# Designing a minibinder against a Phyllobacterium phragmitis integrase

The target is an integrase from Phyllobacterium phragmitis, or possibly one domain of it: MGDDLLARHGAVGNIFHRLREWKAQYRSYRFRSVKLPKVTYSRQALTEAQAEVDRIEAELSALPYVPVTRAERKAAVMSQIMALRDQSKPRLSPDGRQMTSLNVTSPGFLVWMLIDEKTWEARAEELIGPEIEGEMTAAEKVQKQQTLSADLRTAQLREVALVDASEGVAYYRSTLPIPALLAVESAA

The starting binder has 66 residues: MKKKKEIDIDVLLDFFTESDKLEEKFYPVMKEPYDGDGDDVEEELEEIYKKHKKLLKDIKKVLQNV

Here is the predicted structure of the unmutated complex.
């Protein structure tokens, strides 16, 4: 059995399975059609389209592991320390002579007693370590995810259009999402 | 400016019916033994995937016209 036939063999089976699963849920979806780009098929055009999809998928896959900036990591640690302090502050009785809600053994009481922001800041800096090469702000990560996601769908639609134009020479890869195979998008 | 129209899900019913029919043919061919050279199995699978690809091409045309 040839390698091309075996690859189509596996892709057909996978797409059947995913279509059945999508059918089970399609009544809960709202969607509209998306126009496929006009393409001229060639084997090289398809190979390049597939490589572009793969490149973007790899970037999206890697993005969650990009650390946020040192400043943002420090802010997150300090926020958690301050939350512990605020939860553990004792109250006074109505006449002011007794502390109520006091628990001297709780970690939050120790944070309240030891609230010296410079001391906790120094510990937060020790915990988060030095600047990491390639850090992004959280806002930059969100923006890049949105940009890459839009680019991915455009690339997937181009791959689908090229397979459609191939006149029986090529078949869809099993990794193409069902909305791309059907040229639809969420309607919201 | 014209708003994008939503697709009536019922447009897909015939597509899913035909896709299920092709899937039902696919499993028995996949289970056939490959004791010989396998040419008749390869030809049968090729026909199934051609039909499935055409079905996917055709449904996209229908969806773009609704």
């Amino acid at each position: 059995m040839g390698d091309d036939l075996l690859a189509r063999h596996g892709a057909v089976g996978n797409i059947f399975h995913r279509l059945r699963e999508w059918k089970a849920q399609y009544r809960s979806y709202r969607f509209r059609s998306v126009k496929l780009p006009k393409v001229t098929y060639s084997r090289q055009a398809l190979t390049e389209a597939q490589a572009e999809v793969d490149r973007i998928e790899a970037e999206l896959s890697a993005l969650p592991y990009v650390p946020v900036t040192r400043a943002e990591r420090k802010a997150a640690v300090m926020s958690q320390i301050m939350a512990l302090r605020d939860q553990s502050k004792p109250r006074l009785s109505p006449d002011g002579r007794q502390m109520t809600s006091l628990n001297v053994t709780s970690p939050g009481f120790l944070v309240w007693m030891l609230i010296d922001e410079k001391t906790w800041e120094a510990r937060a800096e020790e915990l988060i370590g030095p600047e990491i090469e390639g850090e992004m702000t959280a806002a930059e990560k969100v923006q890049k995810q949105q940009t890459l996601s839009a680019d991915l769908r455009t690339a997937q639609l181009r791959e689908v259009a090229l397979v459609d134009a191939s006149e029986g020479v090529a078949y869809y890869r099993s990794t193409l999402p069902i909305p791309a195979l059907l040229a639809v998008e969420s309607a919201a | 400016m014209k708003k994008k129209k939503e697709i009536d899900i019922d447009v897909l019913l015939d597509f899913f019916t035909e896709s299920d029919k092709l899937e039902e043919k696919f499993y028995p061919v996949m289970k056939e033994p490959y004791d010989g050279d396998g040419d008749d199995v390869e030809e049968e699978l090729e026909e199934i995937y051609k039909k499935h690809k055409k079905l996917l091409k055709d449904i996209k045309k229908v969806l773009q016209n609704v």

The site is a largely helical surface, with hydrophobic target residues such as Val12, Phe16, Leu19 and Leu182 among charged ones such as Lys23 and Asp164. The binder lays two helices across it and pairs a short strand with target Phe31. All structures and binding effects here come from computation rather than experiment.

1. What does L12P/F15A/E23R do in the first helix? It is predicted to weaken binding. The binder gives up Leu12 and Phe15 packing and the Glu23 salt bridge to target Arg20, and it shifts. Proline may also strain the helix, but these effects cannot be separated.

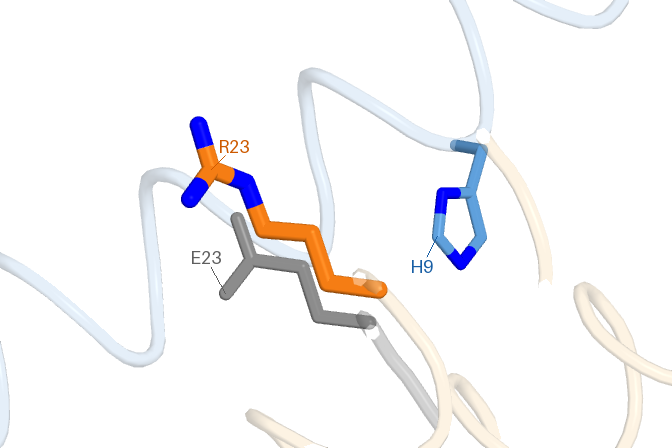
E23R near target His9, with the old binder overlaid on the new pose; the old side chain is gray, the new orange and target residues blue. Only one of the repeated predictions is pictured each time, with dashes for its possible hydrogen bonds; the text counts only contacts that most of the models share.

2. How does K5F fare in the strand? The mutation is predicted to be neutral. Lysine and phenylalanine both only graze the target around Arg32, so the ring probably buries little surface.

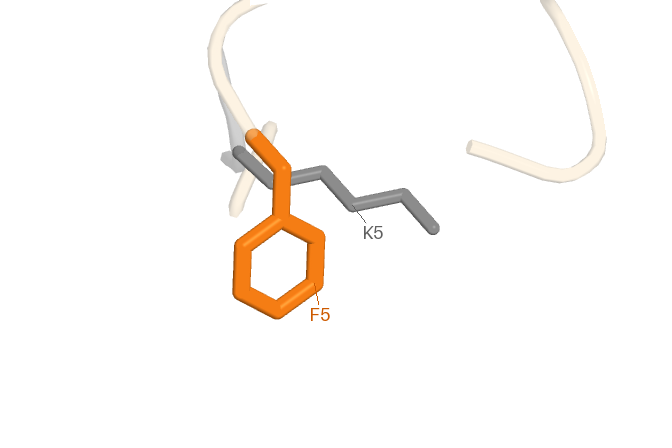
K5F, with no target residue near enough to draw.

3. What about its neighbor, E6I? Predicted affinity is essentially unchanged. Isoleucine trades a salt bridge with target Arg30 for packing against the same residue, suggesting that the charge is dispensable.

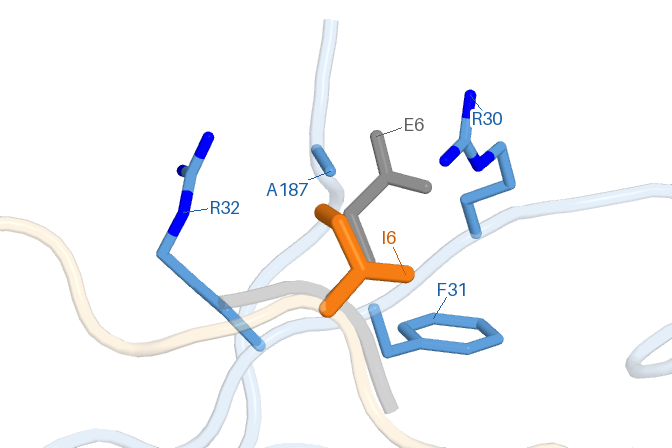
E6I with target Arg30, Phe31, Arg32 and Ala187.

4. What follows from L12M/F15M/Y49F? Predicted affinity is lower. Neither methionine keeps the old packing, against target Trp22 and Phe31 or Leu19 and Leu182, perhaps because flexible chains settle less readily. Binder residue 49 also moves from target Arg8 and Tyr171 to His9 and Val12.

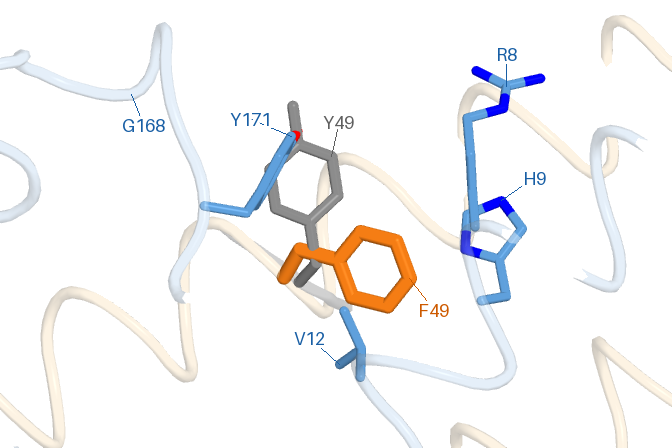
Y49F with target Arg8, His9, Val12 and Tyr171.

5. Where does E6A/E42D/K60D lead? It is predicted to impair binding severely, and the binder cannot be placed reliably. Its Lys60 had packed among hydrophobic residues, hydrogen-bonded to target Tyr172 and paired with target Asp164. A short, like-charged aspartate plausibly suits that spot poorly, though the other mutations may contribute.

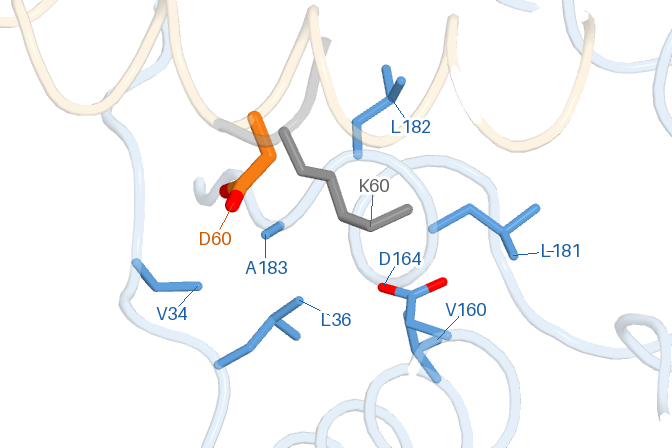
K60D with target Leu36, Val160, Asp164 and Leu181.

6. And K4E/E6D/K60L? This mutant is predicted to weaken binding. Binder Leu60 packs only against target Tyr172, without lysine's polar bonds, and binder Asp6 makes no lasting contact. The binder shifts and loses its backbone bond to target Phe31. Both replacements hint that Lys60 matters, without isolating it.

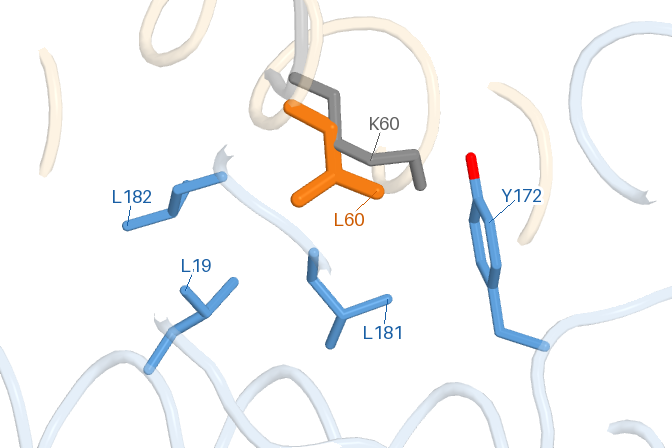
K60L with target Tyr172, Leu181 and Leu182, the old binder overlaid on the new pose.

7. How does E6T/L12A/S19M compare? It is predicted to be deleterious. Binder Met19 gains packing against target Phe16 and Leu19, but the alanine loses target Trp22 and Phe31, and the threonine forms no salt bridge. The losses apparently outweigh the gain.

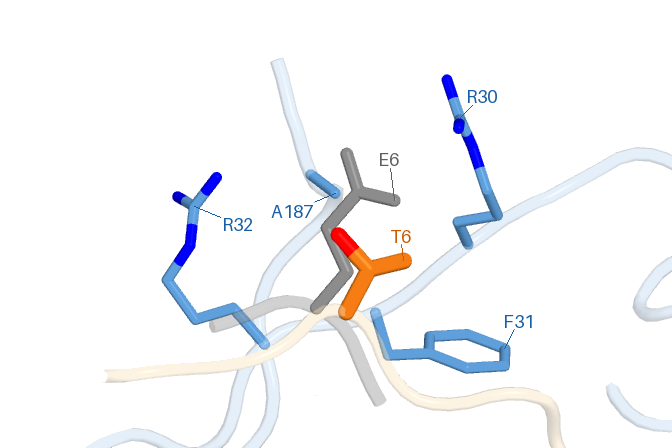
E6T with target Arg30, Phe31, Arg32 and Ala187.

8. What does E42Y/K53F/L56F do in the second helix? It is predicted to strengthen binding and replaces the starting design as the running best. Where binder Leu56 met only target Tyr172, Phe56 also reaches target Ile15, Phe16, Leu19, Leu181 and Leu182. Binder Phe53 gives up lysine's hydrogen bonds while extending its packing to target Val12, and binder Tyr42 adds target Met1. The binder settles into a new position. Fuller coverage of the hydrophobic surface is a likely reason, though no single mutation can claim the credit.

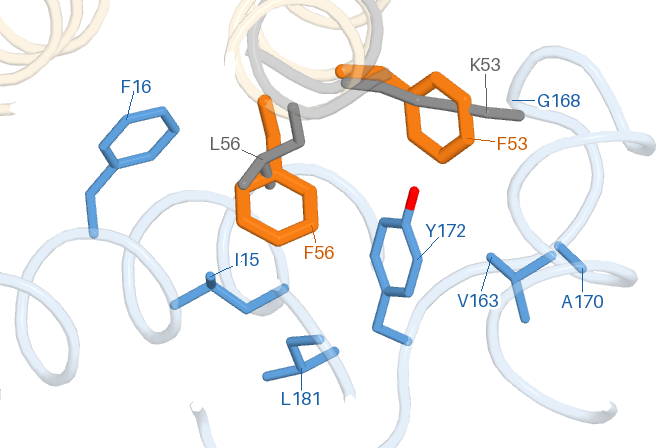
K53F/L56F with target Ile15, Phe16, Val163, Tyr172 and Leu181.

9. On that background, what comes of F26I/I48T/Y49A? Predicted affinity is much lower. Binder Tyr49 had lain against target Leu5, Arg8 and His9 and bonded to the backbone of target Gly168; alanine hardly reaches the surface. Binder residue 26 leaves target Leu6 and His9 for Phe16 as the binder shifts. Removing both rings may unseat this end.

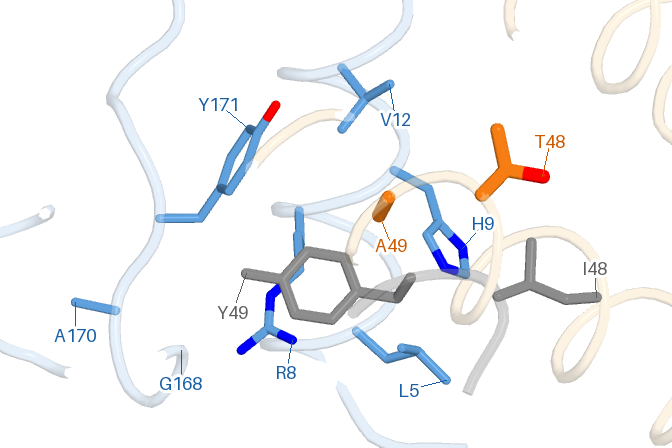
I48T/Y49A with target Leu5, Arg8, His9 and Gly168.

10. Which way does I7V/I48N/F53N go? It is predicted to impair binding. Binder Val7 preserves the strand pairing, and position 48 stays peripheral. The likeliest cost is at binder Asn53, which loses the ring's packing against target Val12, Val163 and Tyr172.

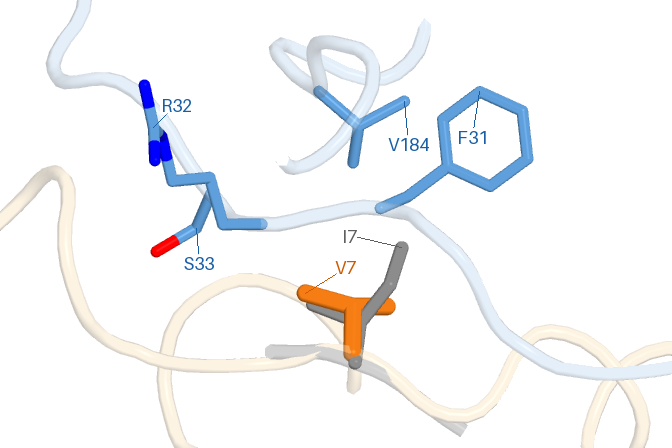
I7V with target Phe31, Arg32, Ser33 and Val184.

11. What does one added hydroxyl, F16Y, do? The mutation is predicted to weaken binding. Tyrosine gains a hydrogen bond to the backbone of target Leu19 but stops packing against target Phe16 and Lys23, apparently an unfavorable exchange.

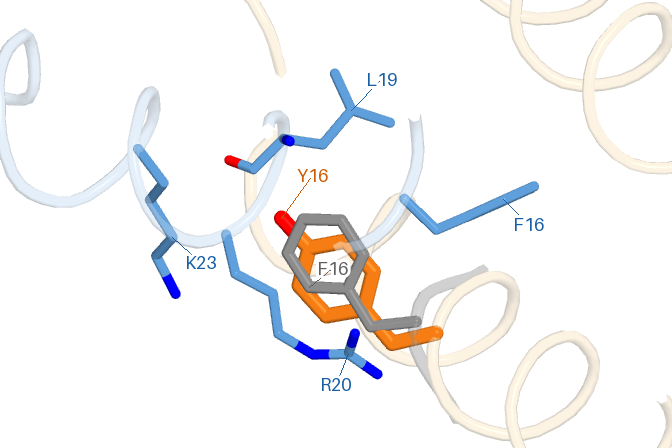
F16Y with target Phe16, Leu19, Arg20 and Lys23.

12. How about E6I/F16I/Y27D? Together these are predicted to be neutral and are not kept. Binder Ile16 holds target Leu19 and Arg20 but loses the ring's other contacts, and the salt bridge to target Arg30 goes. New packing of binder Leu12 against target Leu182 may compensate.

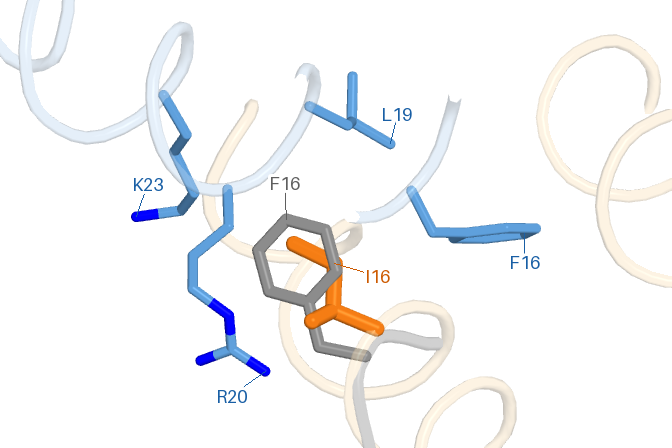
F16I with target Phe16, Leu19, Arg20 and Lys23.

13. What happens with L55V? It is predicted to weaken binding greatly. Leucine rests against target Phe16, which the shorter valine no longer holds, and contacts along the binder's first helix rearrange. Lost reach and valine's poorer fit in helices may both count.

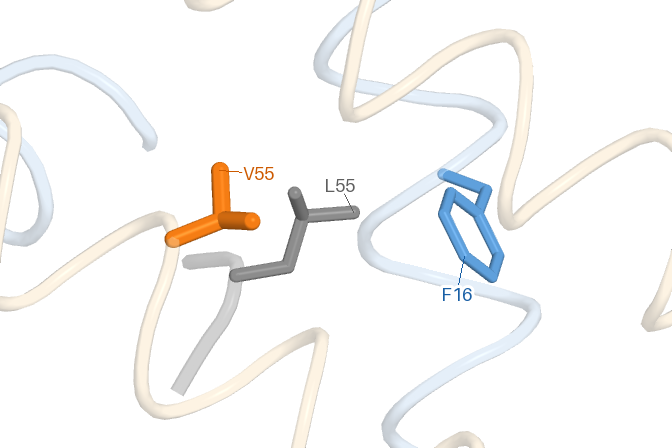
L55V with target Phe16.

14. One turn away, what does H52D do? Predicted affinity is far lower. Histidine hydrogen-bonds to target His9 and packs against it, Val12 and Phe16; aspartate keeps only Val12. Placing a charge on this hydrophobic patch probably adds to the cost.

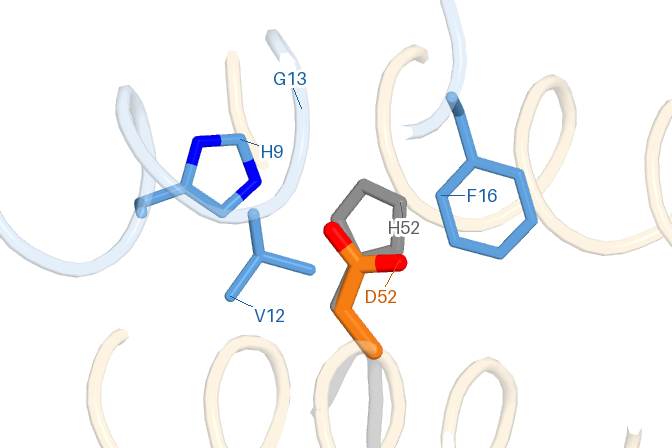
H52D with target His9, Val12, Gly13 and Phe16.

15. How does S19W/E23H/Y27H turn out? It is predicted to be strongly deleterious. Tryptophan adds target Val12 to serine's contact with target Phe16, while neither new histidine engages. Binder His52 loses its hold on target His9, possibly through crowding by the large ring.

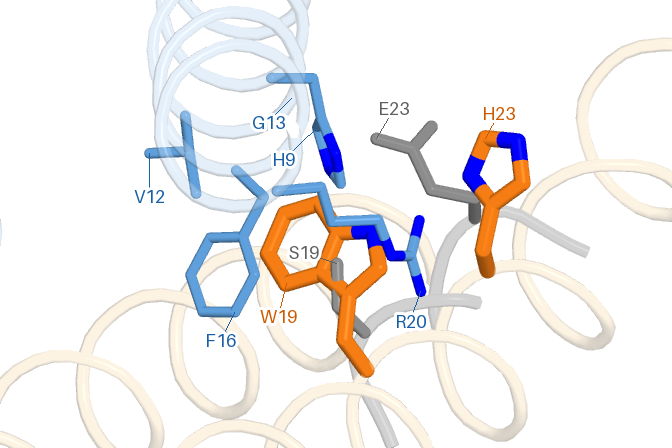
S19W/E23H with target His9, Val12, Phe16 and Arg20.

16. What does K4P do in the loop before the strand? It is predicted to improve binding and joins the running best. Lysine had no lasting contact, whereas proline sits against target Arg30, Arg32 and Ala187. The strand pairing changes register, with binder Lys5 replacing Ile7 as the backbone partner of target Phe31. Proline's rigidity may favor this arrangement.

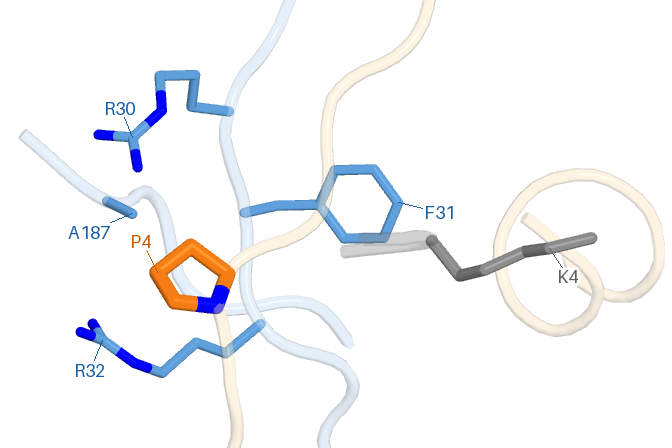
K4P with target Arg30, Arg32 and Ala187, the old binder overlaid on the new pose.

17. What does F16I do alone on this background? Predicted affinity is lower. Isoleucine keeps target Leu19, Arg20 and Lys23 but loses target Phe16 and a backbone hydrogen bond with Arg20. Companion mutations or the different background may have masked this cost in mutant 12.

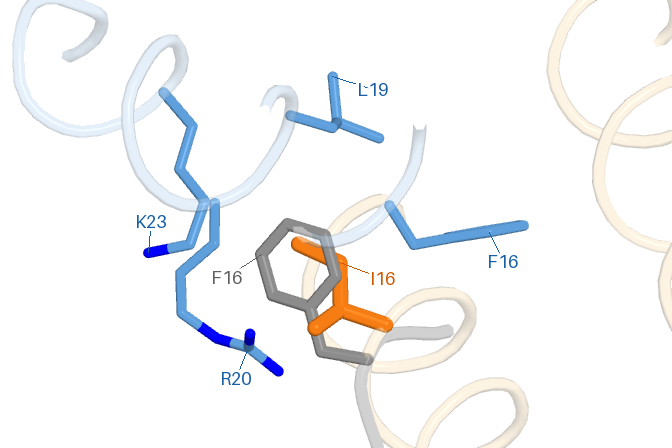
F16I with target Phe16, Leu19, Arg20 and Lys23.

18. And I9W, early in the first helix? It is predicted to impair binding. Tryptophan retains target Trp22 and Lys23 and bonds to nearby backbone, but loses isoleucine's packing against target Tyr26, Arg27 and Tyr29. Binder Asp10 also loses its salt bridge to target Lys23, suggesting that the bulk disturbs the local fit.

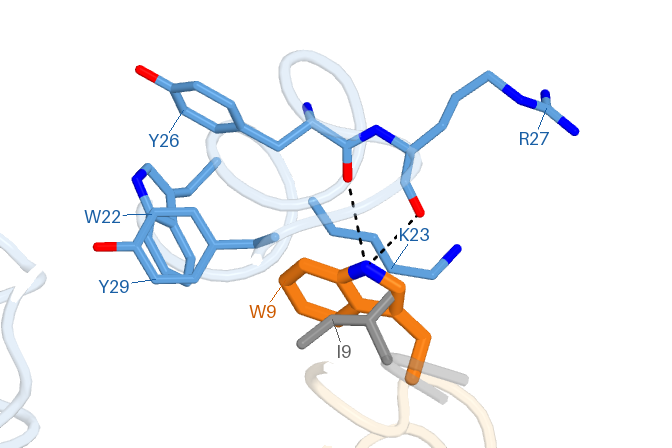
I9W with target Trp22, Lys23, Tyr26, Arg27 and Tyr29.

The best design overall is mutant 16, which carries K4P/E42Y/K53F/L56F and has much higher predicted affinity than the start: MKKPKEIDIDVLLDFFTESDKLEEKFYPVMKEPYDGDGDDVYEELEEIYKKHFKLFKDIKKVLQNV

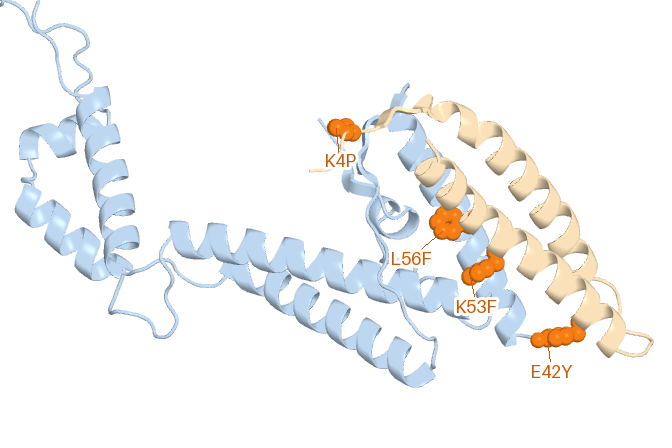
The final complex, with the target pale blue, the binder pale orange and side chains that differ from the start as orange spheres.

What, then, does this target want? The predictions favor an aromatic face on the binder's second helix, with Tyr49 and His52 beside target His9, and Phe53 and Phe56 beside target Tyr172. Binder Leu55 and Phe16 supply the reach to meet target Phe16, and binder Lys60 offers a long, positive side chain to target Asp164. Flanking the binder's strand, the predictions prefer proline at position 4 and isoleucine at 9.

They disfavor shortening binder Leu55, an acid at 52, tyrosine at 16 and tryptophan at 9. Less certainly, because those mutations came in groups, they also advise against replacing Lys60 or removing the rings at binder positions 26, 49 and 53.